Scientist: A phenylalanine juts from a strand of our target, a DUF2917 domain-containing protein from Variovorax, and two loops of the starting nanobody close in on it.

Target: MKPNDLPHDVVTVLRQPRRIEPTRETVCVFCLNGTAWITIEGQLDDVILVAGDFHCVQPNQKALLAGMPQCRVLVDAGGSAETGVRG

Starting binder: EVQLVESGGGLVQAGGSLRLSCAASGFTDDIIAMTWYRQAPGKEREWVAAITKRGRILYADSVKGRFTISRDNSKNTVYLQMNSLKPEDTAVYYCNVKTESPSGRQYDYWGQGTQVTVSS

Predicted structure:
């Protein structure tokens, strides 16, 4: 049910990249302030979020999140919204 | 065809309440978030409150504890209950829907906006 301890809260991220822990569930990042930079292993293009932007990382993808130079984001490591339909 | 229909704005005294509604229809891509933004004269548009596809709720610091976002999934309608209104809340409030295509591209859809004016 809660395989990771990622905060379900708003977090401030600076230039130092933080790992978005991979889970069996989609993890969505909502940028509240600043500029967020997301890199996903295996994907060529980076994702840039400004305030109000939202991006979802697929299950088991390895992703890094950093501020440019800082961001305030919600990391939504949500539960069972996709119960069995896609998995 | 995509439509966002906002309602509920108006003039209210400081300390009063208003409830905004945004009815969304015609979406075929996955809706990943429904969000309220606002823009006051001479300021950049700012997010106010959001509810995600998974039901996660968040608020801007300036409205936390005073505003409540909720969603009626059966009608794709989002509400913003605004209590303890302050003159600083005066703005045009916009409903925003974010979608994601199967290829992973994200799109934003905006309503026309509804005016909220809080007099002192």
């Amino acid at each position: 049910m809660k395989p990771n301890d990622l905060p379900h809260d708003v977090v401030t991220v600076l230039r130092q990249p933080r790992r978005i822990e991979p889970t069996r569930e989609t993890v969505c990042v909502f940028c509240l302030n600043g500029t967020a930079w997301i890199t996903i292993e295996g994907q060529l293009d980076d994702v840039i979020l400004v305030a109000g932007d939202f991006h979802c990382v697929q299950p088991n993808q390895k992703a890094l999140l950093a501020g440019m130079p800082q961001c305030r984001v919600l990391v939504d490591a949500g539960g069972s919204a996709e119960t069995g339909v896609r998995g | 065809e995509v439509q966002l229909v906002e309602s509920g704005g108006g003039l209210v005294q400081a300390g009063g309440s208003l409830r905004l509604s945004c009815a969304a229809s015609g979406f075929t891509d996955d809706i990943i978030a429904m969000t309220w933004y606002r823009q006051a004269p001479g300021k950049e548009r700012e997010w106010v409150a959001a509810i995600t596809k998974r039901g996660r709720i968040l608020y801007a610091d300036s409205v936390k504890g005073r505003f409540t976002i909720s969603r009626d999934n059966s009608k794709n309608t989002v509400y913003l209950q605004m209590n303890s209104l302050k003159p600083e809340d005066t703005a045009v409030y916009y409903c925003n829907v974010k979608t994601e295509s199967p290829s992973g591209r994200q799109y934003d859809y905006w309503g026309q906006g509804t005016q909220v004016t809080v007099s002192s």

Colleague: Every binding verdict here comes from evaluating predicted structures, so neither contacts nor outcomes are measured. Each step is compared with the reference, the best design so far. Residues are the binder's unless marked as the target's.

Scientist: In CDR1, D30 has no steady partner and I32 rests on that phenylalanine, target F54. Is D30->W/I32->S predicted to improve, impair or maintain binding?

Colleague: It likely maintains it, so the reference stays. S32 still meets target F54, and W30 reaches target T83, G84 and R86 without evident net benefit.

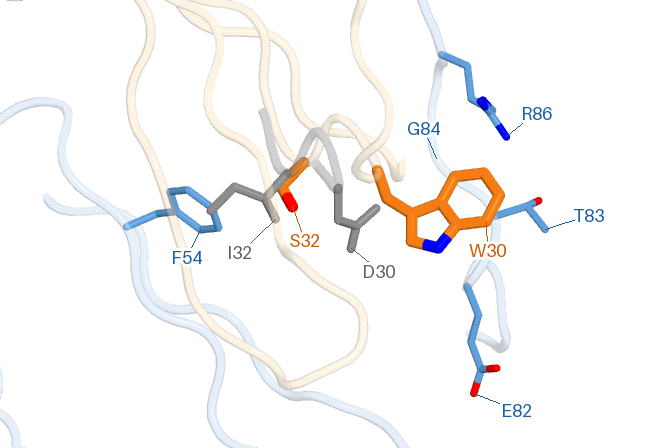
D30->W/I32->S near target F54, T83 and R86, with old side chains gray, new ones orange and target residues blue. In every panel, a dashed line is a polar contact in that particular model; some don't hold up in repeat predictions, and the text doesn't count them.

Scientist: L58 in CDR2 lies against target L32 and L74. What is the expected effect of D30->Q/L58->F?

Colleague: It is expected to diminish binding sharply. No reliable pose emerges. A rigid ring may fit poorly against those leucines, though neither swap is isolated.

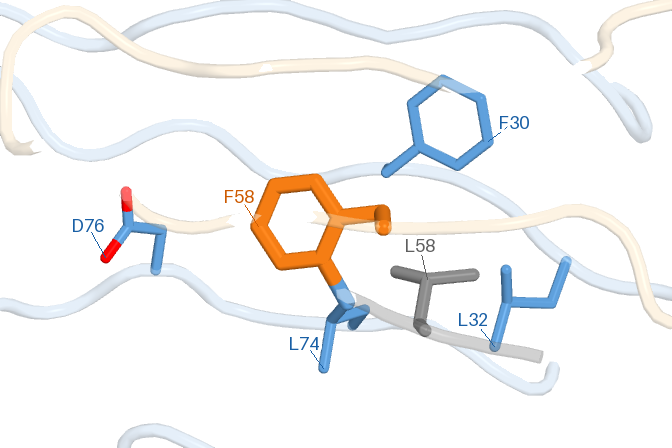
L58->F near target L32 and L74.

Scientist: R54 touches target G78, and R56 hydrogen-bonds to target H8. Is R54->D/R56->K predicted to bind weaker or stronger?

Colleague: Weaker, most likely. The placement is uncertain; reversing one charge or losing arginine's hydrogen bonds could be responsible.

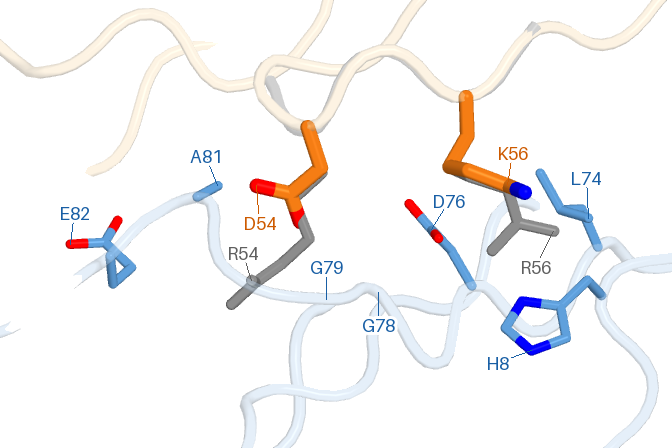
R54->D/R56->K laid onto the reference pose, near target H8, D76 and G78.

Scientist: Is D30->A/L58->M bad news, given L58's contact with the two target leucines?

Colleague: Neither good nor bad, by prediction, so it isn't kept. Flexible methionine preserves both contacts, and it and A33 also reach target F30.

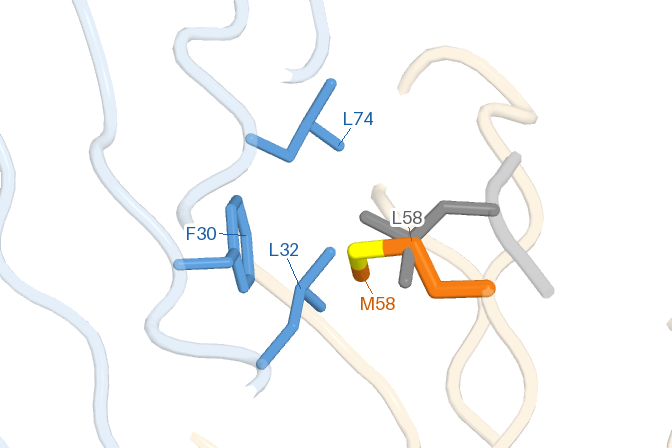
L58->M near target F30, L32 and L74.

Scientist: Estimate what R56->L alone does, removing the side chain bonded to target H8.

Colleague: It likely impairs binding. The complex is no longer well defined, suggesting that polar contacts matter here.

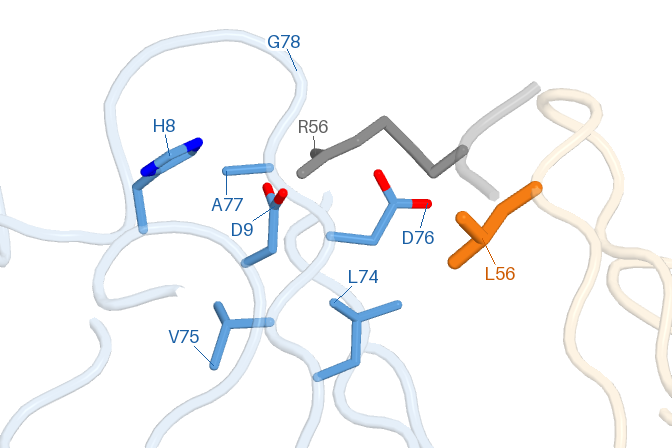
R56->L near target H8, D9 and L74.

Scientist: Q106 in CDR3 leans on target F54. What should I expect from Q106->Y?

Colleague: Diminished binding is expected, with no dependable pose. Aromatic rings can stack, but this spot may lack room for another.

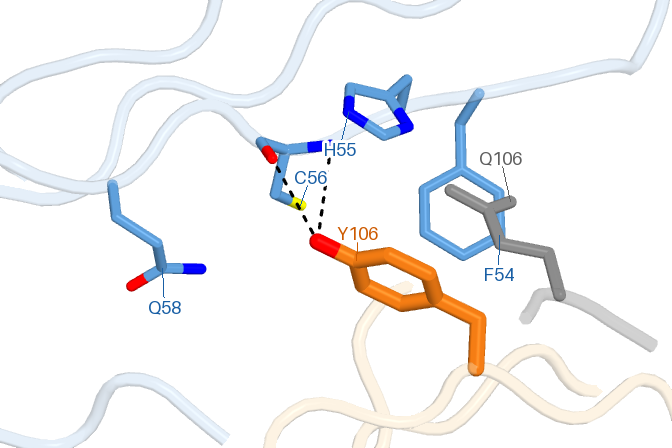
Q106->Y near target F54, H55 and C56.

Scientist: K98 also touches target F54 and hydrogen-bonds to the backbone of target G52. Is K98->N/Q106->F modelled as weaker or stronger?

Colleague: Probably weaker, and its placement is unresolved. Asparagine may fall short of that backbone, or a ring at 106 may again be the trouble.

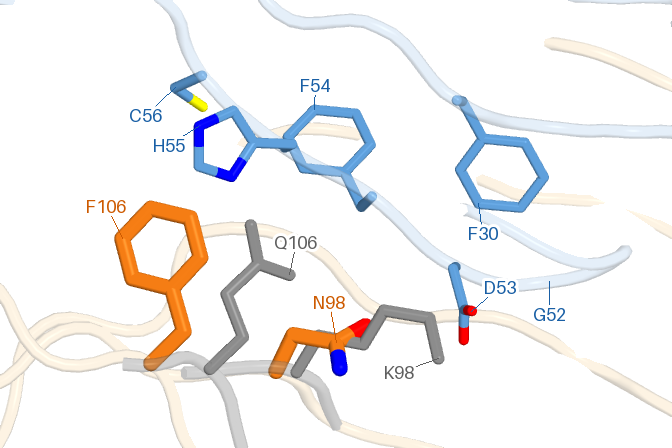
K98->N/Q106->F laid onto the reference pose, near target G52 and F54.

Scientist: D30->Q/R54->Y/R56->K/K98->S changes the partners of target G78, H8, G52 and F54. Bad news?

Colleague: Yes, the prediction is weaker binding. With four swaps and no trustworthy pose, the cause stays open.

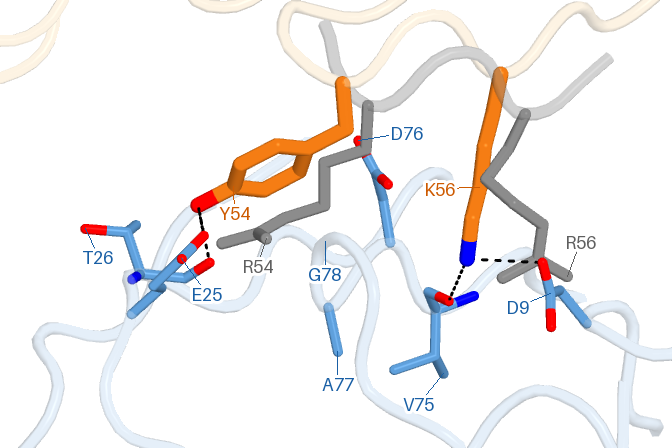
R54->Y/R56->K near target D9, D76 and G78.

Scientist: I32 sits on target F54, while K53 in CDR2 has no stable contact. Is I32->V/K53->R expected to improve, impair or maintain binding?

Colleague: It likely improves it, and becomes the reference. V32 nestles among target C28, F30, F54 and C56, R53 grazes target T26 and C28, and R54 gains target A77. Smaller valine may seat better in that hydrophobic patch, though either swap could be responsible.

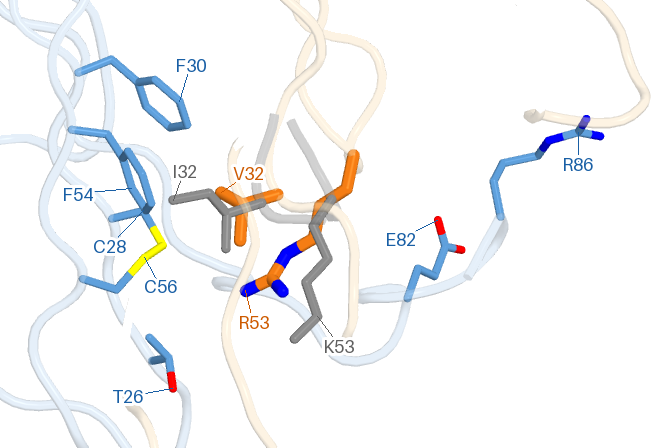
I32->V/K53->R near target T26, C28, F30 and F54.

Scientist: T52 now contacts target F30, and D108 brushes target F54. What is expected of T52->S/D108->E?

Colleague: Greatly diminished binding is expected, with no convincing pose. Threonine's methyl may supply packing, or glutamate may carry its charge somewhere unfavorable. Conservative swaps are not always safe.

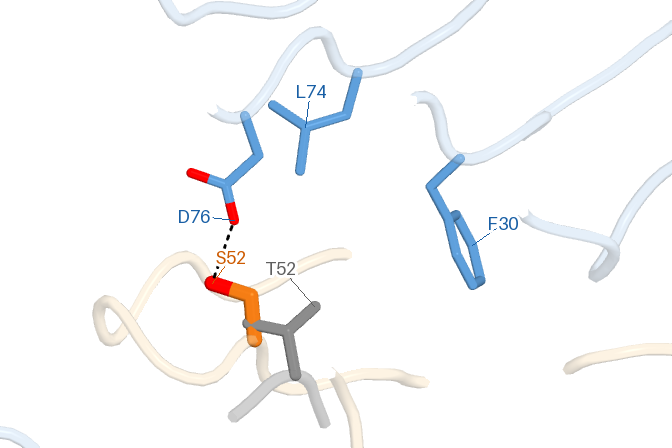
T52->S near target F30, L74 and D76.

Scientist: In CDR3, E100 hydrogen-bonds to target Q58, which G104 skims, while Y107 and D108 skim target F54. Is E100->P/G104->Y/Y107->N/D108->L predicted to be weaker or stronger?

Colleague: Much weaker, most likely. No clear arrangement emerges; adding proline and removing glycine could distort the loop.

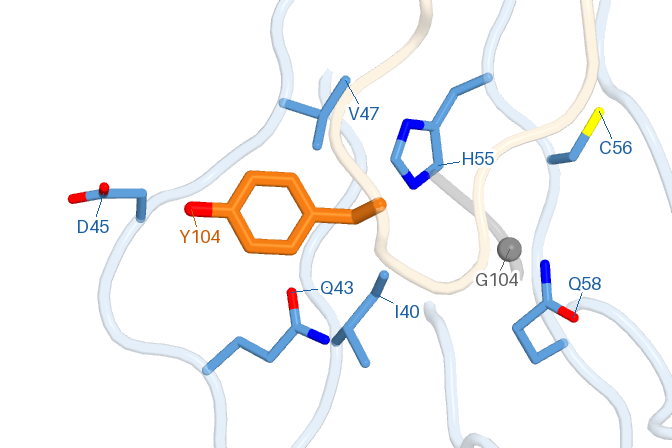
G104->Y laid onto the reference pose, near target H55, C56 and Q58.

Scientist: Is E100->I alone bad news, given that bond to target Q58?

Colleague: No, it's predicted good news, and the new reference. I100 settles against target C56, which V32 releases. An uncharged side chain that packs there apparently outweighs glutamate's hydrogen bond.

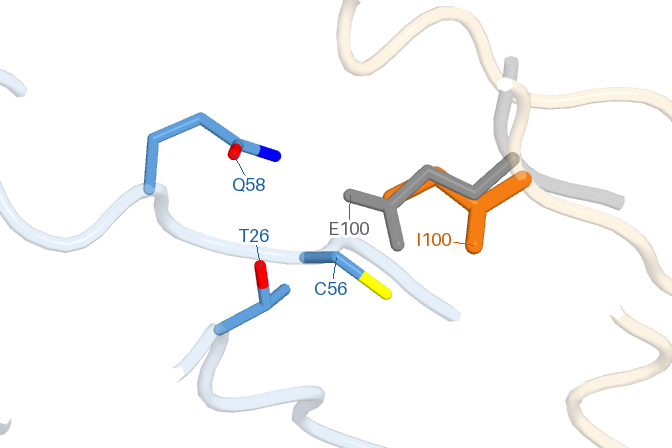
E100->I near target T26, C56 and Q58.

Scientist: R56 now forms a salt bridge with target D9 and lies along target L74; Y107 grazes target F54. Your estimate for R56->L/Y107->N?

Colleague: It likely impairs binding. N107 keeps its faint contact, and L56 meets target H8, L74 and D76 but cannot pair with target D9. That fits the earlier leucine step: position 56 seems to need polarity.

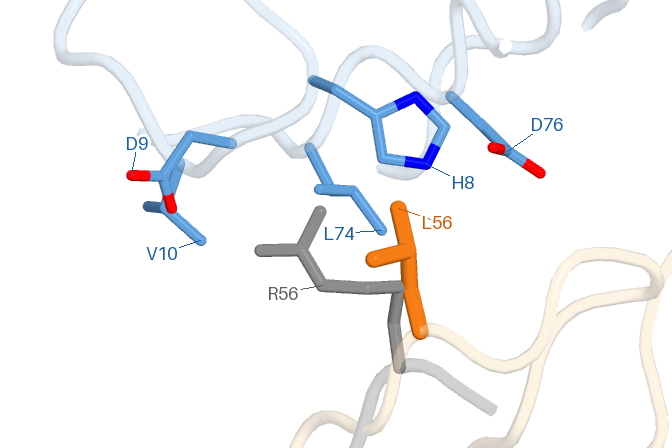
R56->L near target H8, D9, L74 and D76.

Scientist: L58 still rests on target L32 and L74. What effect is expected from L58->Y?

Colleague: A large predicted loss. Tyrosine keeps both and adds target V10, but the binder shifts. As with phenylalanine, the ring probably prevents close seating.

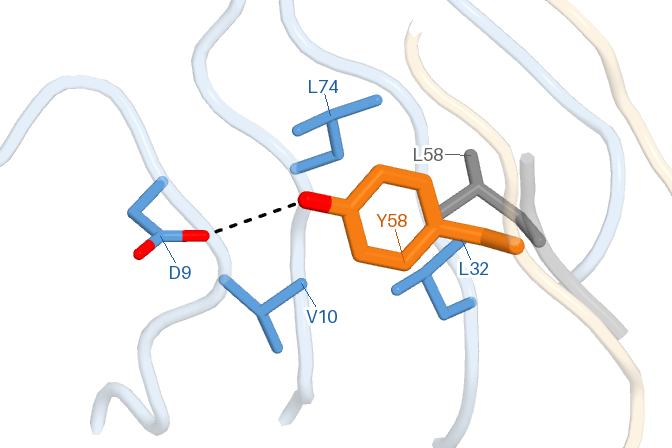
L58->Y near target V10, L32 and L74.

Scientist: T52->V/R56->N/I57->K/L58->G changes CDR2's contacts with target F30, D9, L32 and L74, plus the unengaged I57. Is predicted binding weaker or stronger?

Colleague: Stronger, most likely, and all four carry forward. V52 presses on target L74 and D76, while N56 bonds to the backbone of target H8 and retains target L74. K57 and G58 make only light contact, and T35, W47 and A50 gain target F30. Less bulk may let the surfaces close, but no single swap can take the credit.

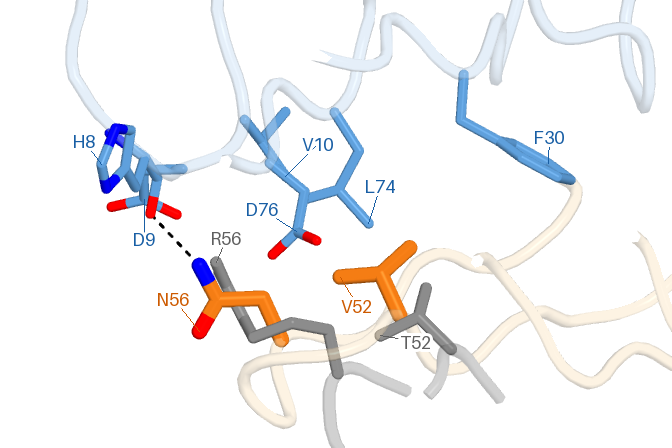
T52->V/R56->N near target H8, L74 and D76.

Scientist: I100 touches target C56. Is I100->Y bad news?

Colleague: Neither good nor bad in the prediction, so isoleucine stays. Tyrosine keeps target C56, adds target T26 and hydrogen-bonds to target Q58. The shared packing may be what counts.

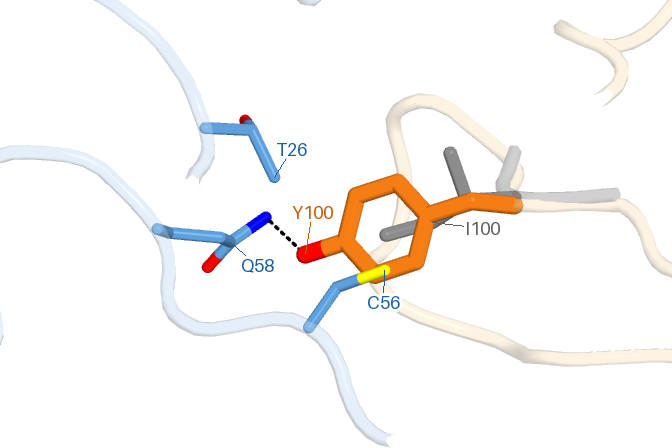
I100->Y near target T26, C56 and Q58.

Scientist: R53 now has a salt bridge to target D76, bonds to the backbones of target T26 and D76, and lies against target A77 and G78. G58 hardly reaches target L32 and L74. Estimate R53->S/G58->E.

Colleague: It likely impairs binding. S53 loses that network, V52 leaves target D76, and N56 loses its bond to target H8. E58 puts a charge against hydrophobic target L32, so both swaps could hurt.

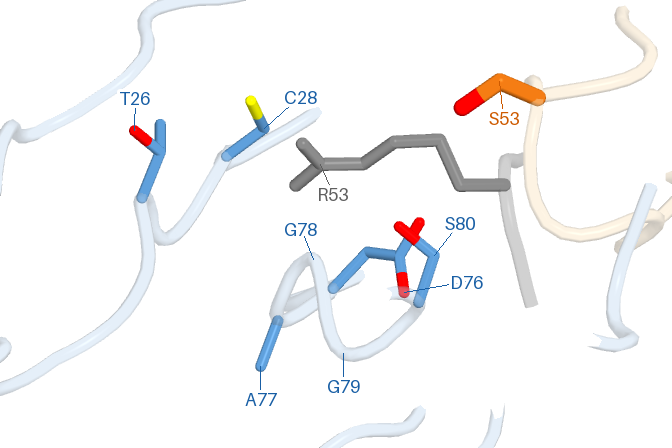
R53->S near target T26, D76 and A77.

Scientist: V52->I/R53->K/K57->T/D108->Q alters that same arginine, V52's packing against target L74 and D76, and glancing contacts with target L74 and F54. The expected effect?

Colleague: It is expected to diminish binding. I52 adds target F30, Q108 rests on target F54 and T57 stays marginal, but K53 only brushes target D76, and N56 again loses target H8. Lysine probably cannot reproduce arginine's spread of hydrogen bonds, though the other swaps may contribute.

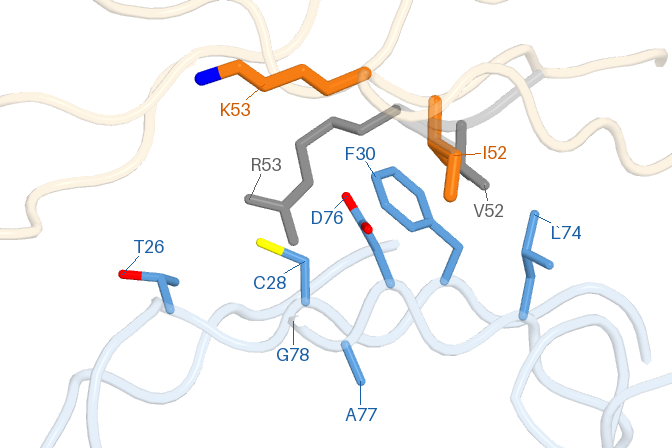
V52->I/R53->K near target T26, F30, L74 and D76.

Scientist: D30 remains without a steady partner, and D108 just reaches target F54. Is D30->E/D108->N expected to be weaker or stronger?

Colleague: Stronger, most likely, and both are kept. Their own contacts hardly change, although R54 gains target H8, so contacts explain little. D108 lies near target D53 in the starting design, and neutralizing it might ease repulsion.

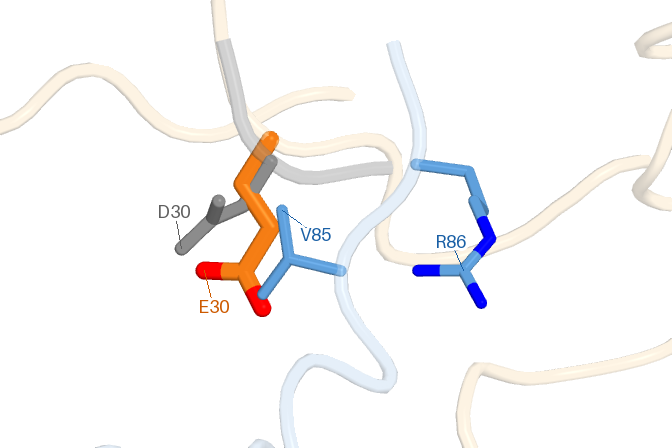
D30->E near target V85 and R86.

Scientist: Which design is best overall?

Colleague: That one, with a confidently modelled interface and far better predicted binding than the start. It carries D30->E/I32->V/T52->V/K53->R/R56->N/I57->K/L58->G/E100->I/D108->N.

Final binder: EVQLVESGGGLVQAGGSLRLSCAASGFTDEIVAMTWYRQAPGKEREWVAAIVRRGNKGYADSVKGRFTISRDNSKNTVYLQMNSLKPEDTAVYYCNVKTISPSGRQYNYWGQGTQVTVSS

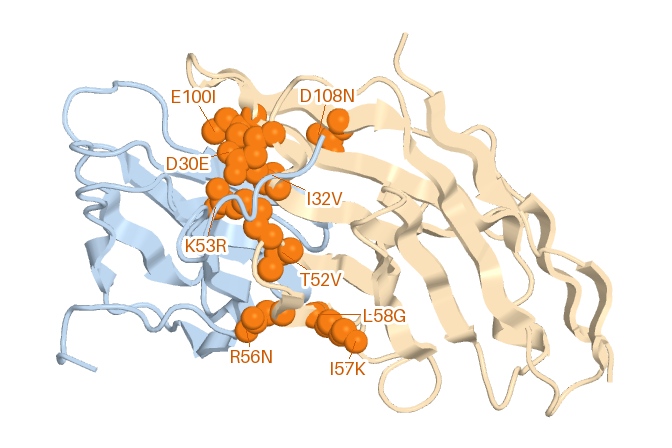
The final complex, with the target pale blue, the binder pale orange and side chains differing from the start as orange spheres.

Scientist: What does this target want from a binder?

Colleague: The predictions favor compact hydrophobic side chains on its strands: V32 on target C28 and F54, A33 on target F30, and V52 on target L74, with isoleucine or tyrosine at 100 covering target C56.

Around those, they favor polar anchors: arginine at 53 for target D76, a hydrogen-bonding residue at 56 for target H8 or D9, and K98 and Q106 reaching the backbone around target F54. The framework contributes too, with Y37 and W47 at target G52, and D61 paired with target R72.

They disfavor aromatic rings at 58 and 106 and leucine at 56 and, less certainly because those swaps come in groups, replacing R53 or shortening K98. A close fit appears to matter more than extra contacts.